Client: The target is a DUF2267 domain-containing protein from Pseudonocardiaceae.
Target sequence: MDYHQFVDEVAERADVSREQAEALTRATLWTLGERITGGEARHIAGQLPVELQTRLIAAEEEAEGFSLDEFIRRTAERAGVDRGTADIGTAAVFATLRDTISGDDVRHMMSQLPLEFREVAPGPRLSDVRVTGGDLP
Starting binder sequence: MEEAEELRELLKEIKEEYRNNVLGKVKDPDLRKRIRSYYFMLTELYYRYKRVLKKRKENDEDYEETQEKLDAIREKFREFAKKFKEAIREVKEQ

Predicted complex (target, then binder):
């Protein structure tokens, strides 16, 4: 997934302008780089468009242990948006990230995060959601 | 695109309710978590619905199989929309 596709998917999911999606994407990845170990941040960065790698590559080795609430607060401040937009935007970036990096790396990244971070991912995995006539694609 | 119109309009209403009634206003963390889960599932279901429609338009794939997927996503969307609306009523009754 290239940079423009990534930003477009964030904008669509969050229902924000492309400009806001760019700001939310960068702010969320910046904040993610602080919340996970530097090794994991660099591992994820290698699967992203070059334009989105900077903060993850430069992440400190030791992760900070802040809450989802603090994650969203930092993201809002850094993206220059209100708390509500950051809440929606954080979830949109995480969903787009799940579509971009390998499933093994998603699981590894999520293992470093408290269970509350499951709130910013879509509910159950779509492959696990059962509907009449079969599982969702 | 017209096939997605119903879901798009429902999602617009749900987004407005989420912004107006949930963000910064729900103090109960379990209720807030549940509503967020429903909201984000609804956004993902709509996104997937649009992708299935796009693939059908680009490829002359098996119409019946593709329609089954579209109907299943729509049914699940309505299920979660109902759950979301019920949870919003809990917020308003607090």
All structures here are modeled, and the effects on binding are computed estimates that no experiment has tested. Trial 1 makes the substitution L23I in the loop between the binder's helices 1 and 2. Would one anticipate the L23I variant to bind the target less well than the starting design, the first incumbent?

Consultant: No, comparable binding is predicted, so the incumbent stays as it is. The binder's L23 rests against G84 and D87 of the target; I23 keeps G84 but loses D87. The two side chains are equally greasy and similar in size, which probably explains why so little changes.

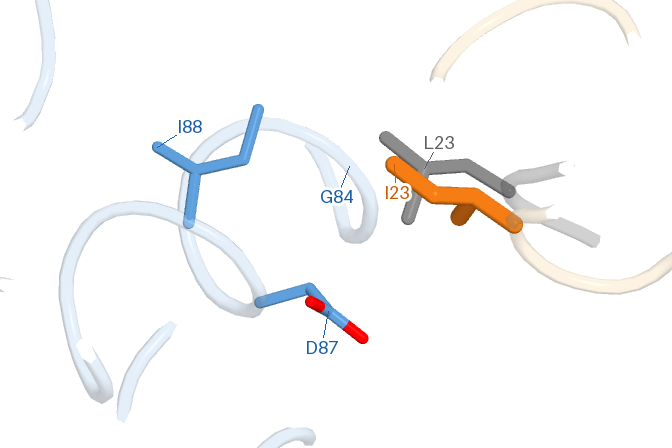
Close-up of L23I, with the old side chain in gray, the new one in orange and target residues G84, D87 and I88 in blue. These views use one predicted model apiece and draw its polar contacts as dashes; the discussion ignores those that don't recur across predictions.

Client: Trial 2 is G24E, one position along in the same loop. Where does the G24E variant stand relative to the incumbent in terms of binding the target?

Consultant: Far ahead of it, by prediction, so G24E is carried forward. The new side chain doesn't explain this directly, because neither G24 nor E24 has a lasting contact with the target. The modeled gains are at the binder's K15, which now hydrogen-bonds to the backbone of A14 and D15 and lies against I88. How a substitution in the loop brings that about is not clear from the contacts.

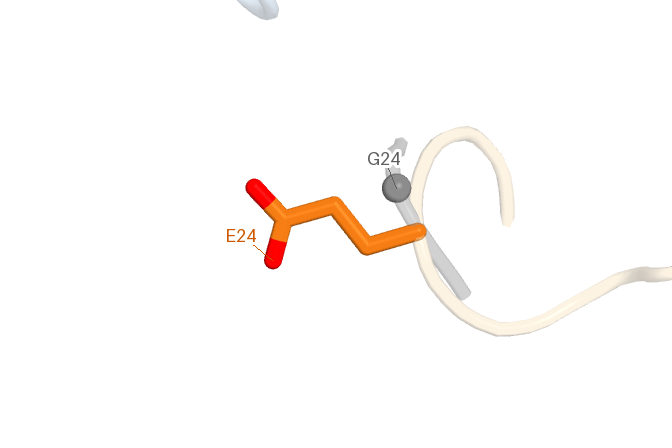
Close-up of G24E, with no target residue near enough to be drawn.

Client: Trial 3 is L45Y, on helix 2. Judge the L45Y variant: does binding to the target drop?

Consultant: No, it is predicted to hold steady, and the incumbent is unchanged. L45 only grazes the target's L136, and Y45 does no more. Elsewhere, the binder's R36 stops resting against E119. A larger aromatic ring presumably adds little where it finds no new surface to cover.

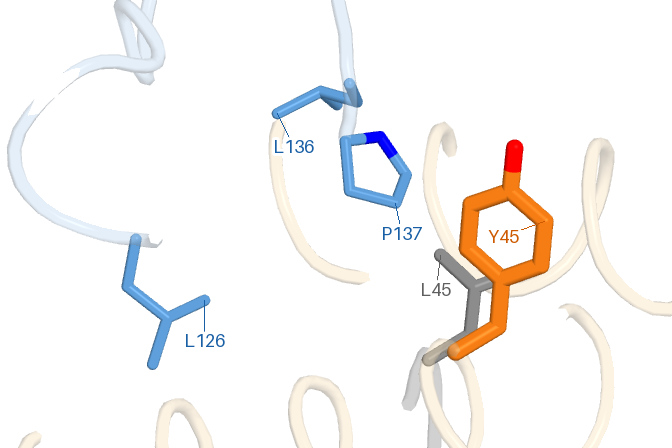
Close-up of L45Y, with target residues L126, L136 and P137.

Client: Trial 4 is R36Y, also on helix 2. Will the target be bound less tightly after R36Y?

Consultant: Yes, far less tightly, according to the prediction, so R36 stays. This arginine forms salt bridges with D87 and E119 of the target and lies along E119. The model cannot place Y36 reliably. A likely reason for the loss is charge: tyrosine is neutral and cannot pair with two acids.

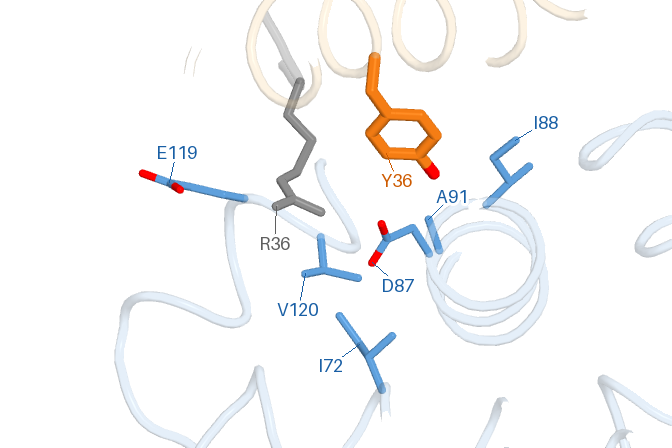
Close-up of R36Y, with target residues I72, D87, I88, A91, E119 and V120.

Client: Trial 5 combines Y18F on helix 1 with E68K on helix 3. Would one anticipate the Y18F, E68K variant to bind the target less well than the incumbent?

Consultant: Yes, far weaker binding is predicted, and neither substitution is kept. Y18 hydrogen-bonds to the target's D87 and rests against I88; F18 has no hydroxyl, loses that bond and merely brushes D87. Position 68 has no lasting contact before or after. The whole pose also shifts, and R19 loses its hydrogen bond to T85. The missing hydroxyl is a plausible cause, but the pair was not separated.

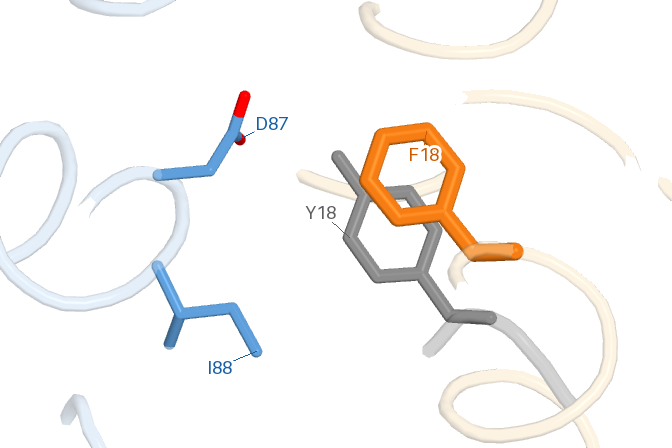
Close-up of Y18F, with target residues D87 and I88.

Client: Trial 6 combines K15I on helix 1 with L23F in the loop. Where does the K15I, L23F variant stand relative to the incumbent?

Consultant: Far ahead, by prediction, and both substitutions are carried forward. K15 gives up a salt bridge with the target's D15 and hydrogen bonds to the backbone of A14 and D15; I15 only rests against D15. F23, however, reaches D69, I72, R73, R83 and D87, where L23 met just G84 and D87. The binder's E24 now also forms salt bridges with R73 and R83. The broad contact of the phenylalanine ring may outweigh what K15 gives up, though the trial cannot divide the credit.

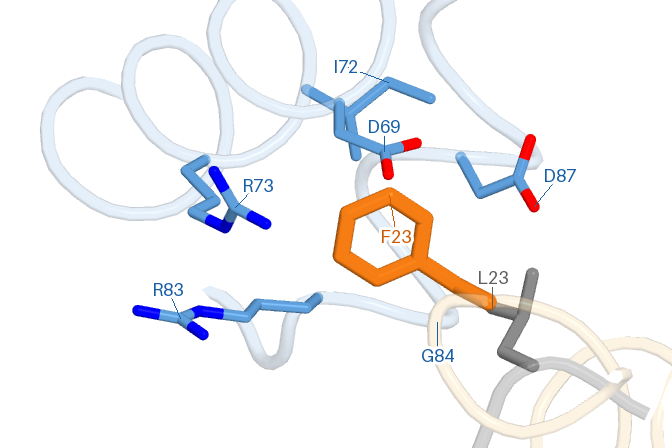
Close-up of L23F, with target residues D69, I72, R73, R83, G84 and D87.

Client: Trial 7 is R48L, on helix 2. Judge the R48L variant: does binding to the target drop?

Consultant: No, it is predicted to climb, plainly though not hugely, and R48L joins the incumbent. R48 makes only glancing contact with L126, V129 and V131 of the target. L48 settles against L126, S127, D128 and V131. An uncharged, greasy side chain probably suits the leucine and valine here better than arginine does.

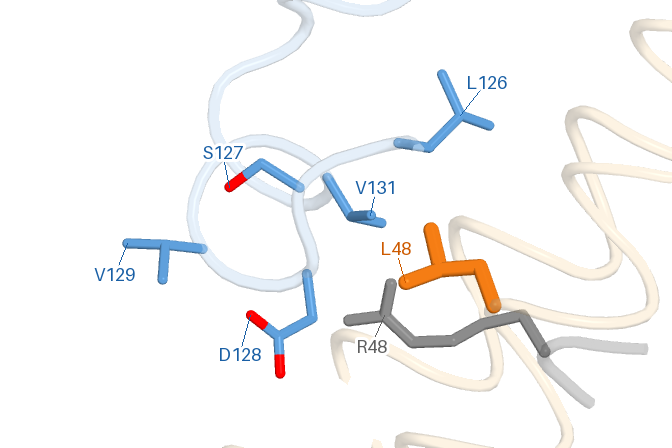
Close-up of R48L, with target residues L126, S127, D128, V129 and V131.

Client: Trial 8 combines Y39F with L45Y, both on helix 2. Will the target be bound less tightly after Y39F and L45Y?

Consultant: Yes, far less tightly, by prediction, and neither is kept. F39 sits more firmly against the target's I88 than Y39 does, while Y45 trades L126 for P124. Losses appear elsewhere: R8's hydrogen bond to the backbone of E12, and R32's salt bridge with E119. L45Y was harmless in trial 3, on an earlier incumbent, which throws some suspicion on Y39F but does not prove it.

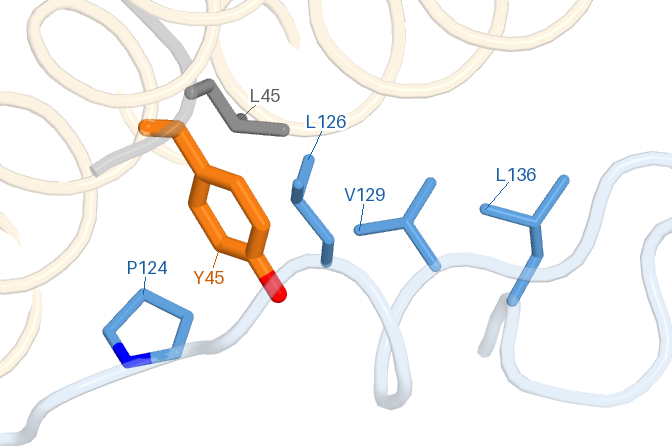
Close-up of L45Y as made alongside Y39F, with target residues P124, L126, V129 and L136.

Client: Trial 9 combines L45Y with F80Y, which is on helix 3. Would one anticipate the L45Y, F80Y variant to bind the target less well than the incumbent?

Consultant: No, comparable binding is predicted, and the incumbent stands. Y45 touches L126 and L136 and hydrogen-bonds to the backbone of P137; Y80 also bonds to that backbone, where F80 only grazed P137. Against this, the binder's F40 loses A91, E119 and V120. The new polar contacts may simply be offset by that loss.

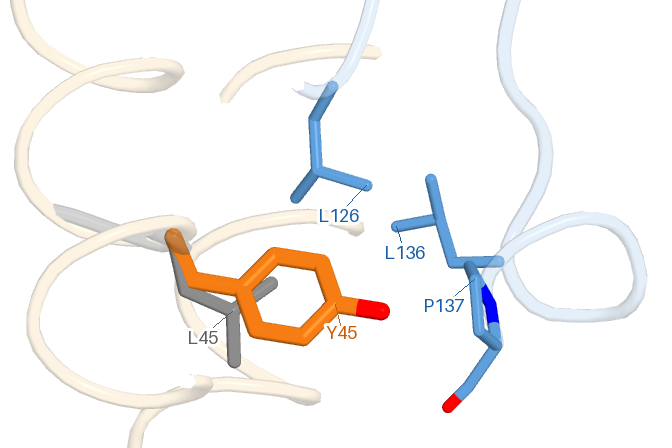
Close-up of L45Y as made alongside F80Y, with target residues L126, L136 and P137.

Client: Trial 10 combines I15L on helix 1 with E68A on helix 3. Where does the I15L, E68A variant stand relative to the incumbent?

Consultant: Behind it, plainly, by prediction, so I15 and E68 remain. I15 rests against the target's D15, whereas L15 turns to I88. Position 68 again has no lasting contact either way. Nearby, F23 loses R73, and so does E24's salt bridge. The change of shape at position 15 may disturb these neighbors, but E68A came with it and cannot be ruled out.

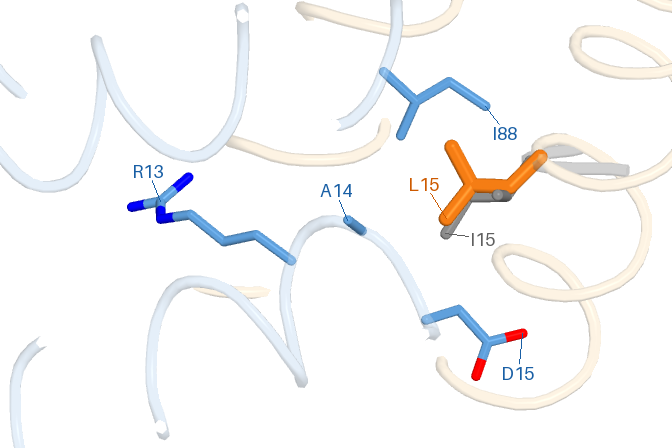
Close-up of I15L, with target residues R13, A14, D15 and I88.

Client: Trial 11 combines K12A with R19M, both on helix 1. Judge the K12A, R19M variant: does binding to the target drop?

Consultant: Yes, it is predicted to drop a long way, and neither is kept. K12 lies along the target's D15, and A12 is too short to keep any lasting contact. R19 touches G84 and I88 and hydrogen-bonds to T85; M19 keeps the two touches but not the bond. R8 also loses its salt bridge with D15. Removing two positive charges beside an acidic residue is a likely cost, with the shares unknown.

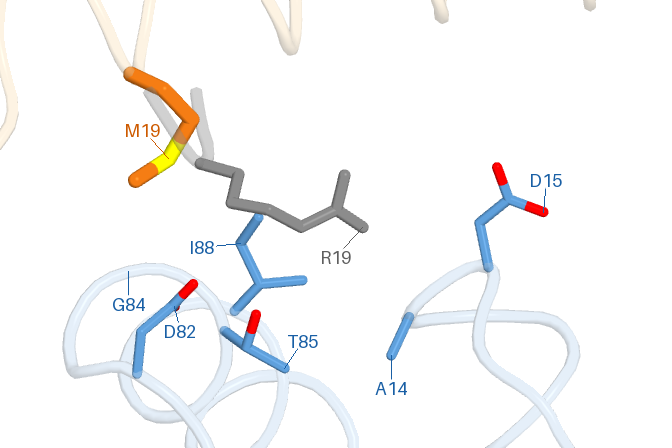
Close-up of R19M, with target residues A14, D15, D82, G84, T85 and I88.

Client: Trial 12 is F23W, in the loop. Will the target be bound less tightly after F23W?

Consultant: Yes, far less tightly, by prediction, so F23 stays. W23 keeps D69, I72 and R83 but loses R73 and D87. E24's salt bridges with R73 and R83 disappear too, as does R32's with E119. Tryptophan is also aromatic but bulkier, so its size probably upsets the fit here.

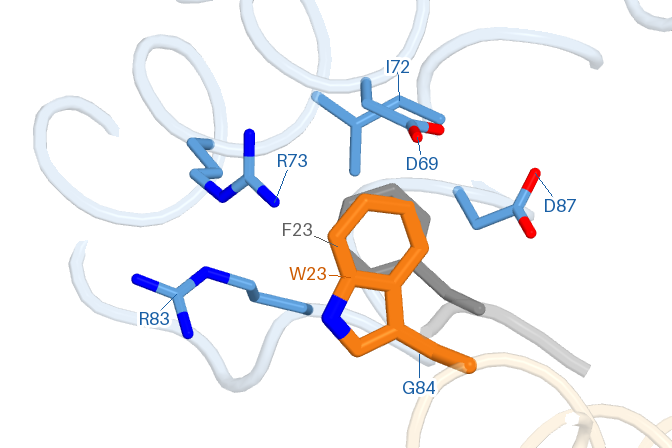
Close-up of F23W, with target residues D69, I72, R73, R83, G84 and D87.

Client: Trial 13 combines Y39W with Y47H, both on helix 2. Would one anticipate the Y39W, Y47H variant to bind the target less well than the incumbent?

Consultant: Yes, plainly weaker binding is predicted, and both tyrosines stay. W39 gains a firmer contact with the target's I88. Y47 lies against E12 and R13 and hydrogen-bonds to the backbone of R13; H47 keeps only the contact with R13. The smaller ring's lost contacts may account for the drop, although Y39W could contribute.

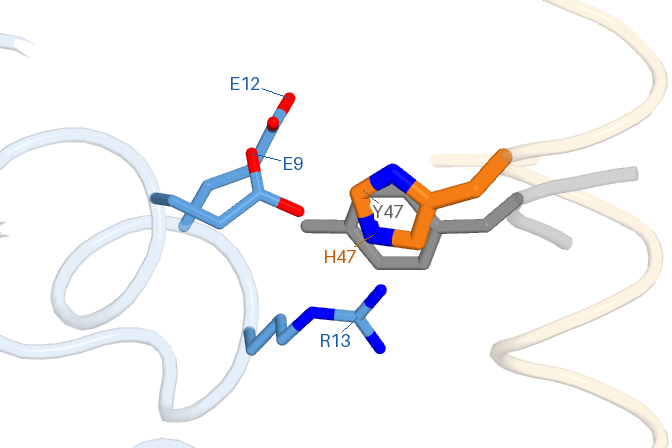
Close-up of Y47H, with target residues E9, E12 and R13.

Client: Trial 14 is R32L, on helix 2. Where does the R32L variant stand relative to the incumbent?

Consultant: Level with it, by prediction, so R32 stays. R32 forms a salt bridge with the target's E119, and L32 only skims that residue. Losing the charge pair costs nothing noticeable, which suggests that this particular bridge contributes little.

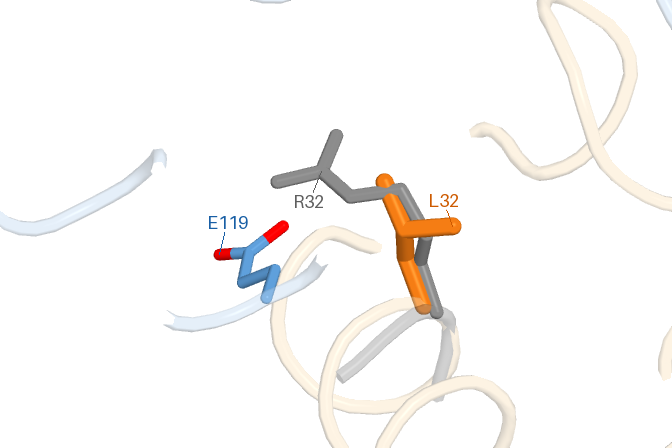
Close-up of R32L, with target residue E119.

Client: Trial 15 is F80L, on helix 3. Judge the F80L variant: does binding to the target drop?

Consultant: No, it is predicted to hold steady, and the incumbent is unchanged. F80 just grazes the target's P137, and L80 has no lasting contact. With so little contact to lose, a smaller side chain probably matters little.

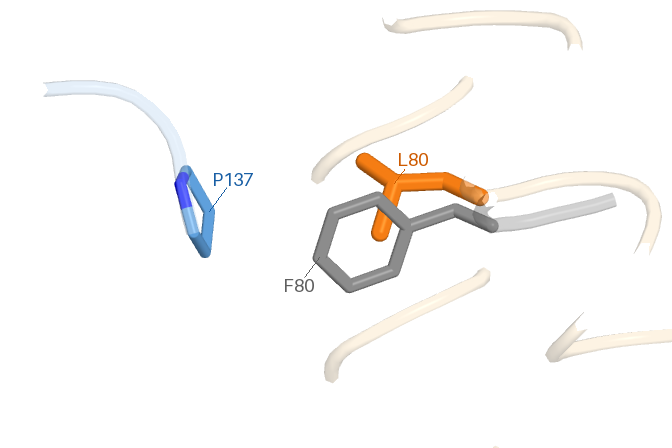
Close-up of F80L, with target residue P137.

Client: Trial 16 is K69T, also on helix 3. Will the target be bound less tightly after K69T?

Consultant: No, about equally tightly, by prediction, and K69 stays. K69 lies against D128 and T132 of the target; the shorter T69 keeps T132 alone. The contact with D128 seems to be worth little.

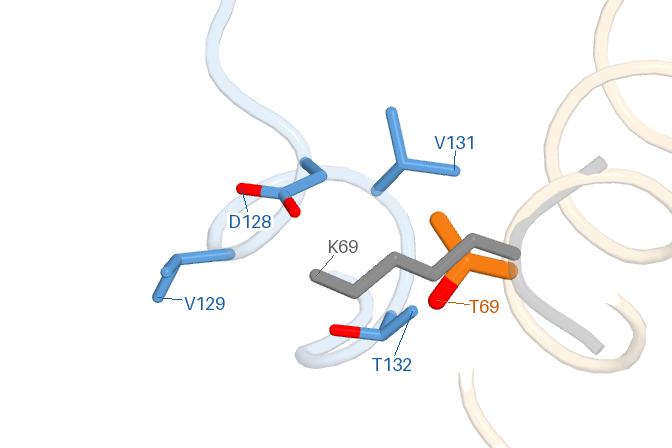
Close-up of K69T, with target residues D128, V129, V131 and T132.

Client: Trial 17 combines F23P with E24Q, side by side in the loop. Would one anticipate the F23P, E24Q variant to bind the target less well than the incumbent?

Consultant: Yes, plainly weaker binding is predicted, and neither is kept. P23 touches only G84 and D87, giving up D69, I72, R73 and R83. Q24 is neutral and loses the salt bridges with R73 and R83. Less contact and lost charge pairing are both likely causes, and the trial does not separate them.

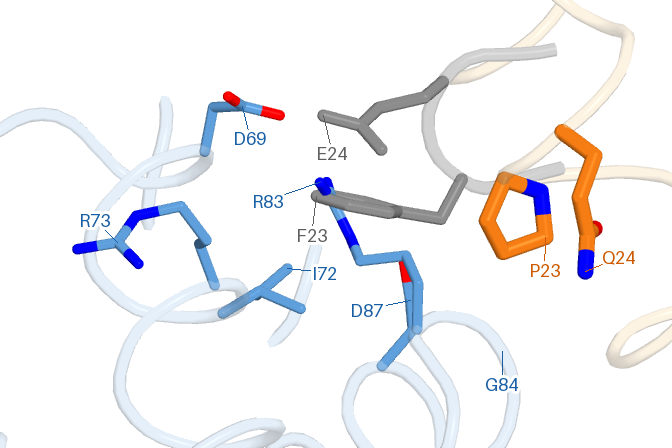
Close-up of F23P and E24Q, with target residues D69, I72, R73, R83, G84 and D87.

Client: Trial 18 is Y18R, on helix 1. Where does the Y18R variant stand relative to the incumbent?

Consultant: Far behind it, by prediction, so Y18 stays. Y18 hydrogen-bonds to the target's D87 and lies against D87 and I88, while the model finds no dependable position for R18. Arginine's charge could in principle suit D87, but it lacks the aromatic ring, which probably matters beside I88.

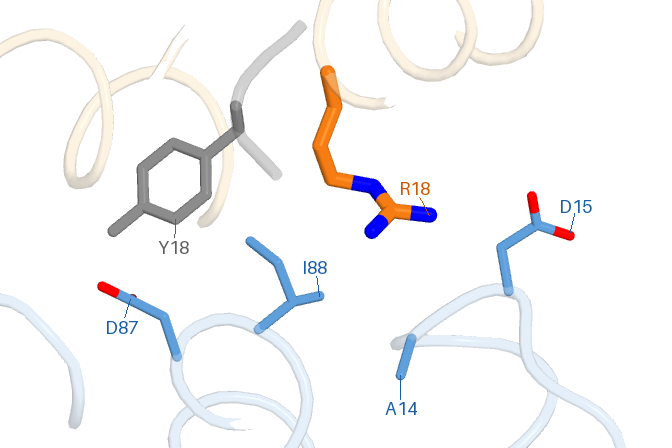
Close-up of Y18R, with target residues A14, D15, D87 and I88.

Client: Which design is the overall best, and what is its sequence?

Consultant: The incumbent set in trial 7, which carries G24E, K15I, L23F and R48L. It is predicted to bind far better than the starting design.
Final binder sequence: MEEAEELRELLKEIIEEYRNNVFEKVKDPDLRKRIRSYYFMLTELYYLYKRVLKKRKENDEDYEETQEKLDAIREKFREFAKKFKEAIREVKEQ

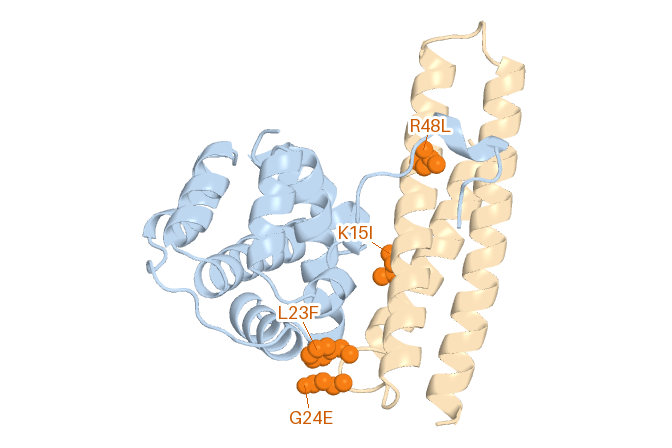
The whole final complex, with the target in pale blue, the binder in pale orange and the side chains that differ from the start as orange spheres.

Client: What, then, does this target want from a binder?

Consultant: The predictions favor three things. First, an aromatic center: tyrosine at 18, beside D87 and I88, and phenylalanine at 23, spread over D69, I72, R73, R83 and D87. Tryptophan at 23 is predicted to be too much, and proline, tested together with E24Q, looks too little. Tyrosine at 47, against E12 and R13, also seems worth keeping, though histidine was tried only alongside Y39W.

Second, charge matched to the target's own. R36 pairs with D87 and E119, and its loss is costly on its own. K12 and R19, near D15 and T85, appear to matter at least as a pair. Glutamate at 24 is favored, and in the final model it faces R73 and R83. Not every charge counts, however: R32 can go without a predicted penalty.

Third, a greasy side chain at 48, where leucine meets L126 and V131. Isoleucine at 15 belongs to the best design, but its own share is unproven.

The things to avoid are replacing Y18 or R36, overfilling position 23, and putting a charge against the L126 and V131 patch. Positions 69 and 80 tolerate the changes tried, so they offer freedom rather than gain. Position 45 accepts tyrosine in two trials, but the steep loss alongside Y39F leaves some doubt.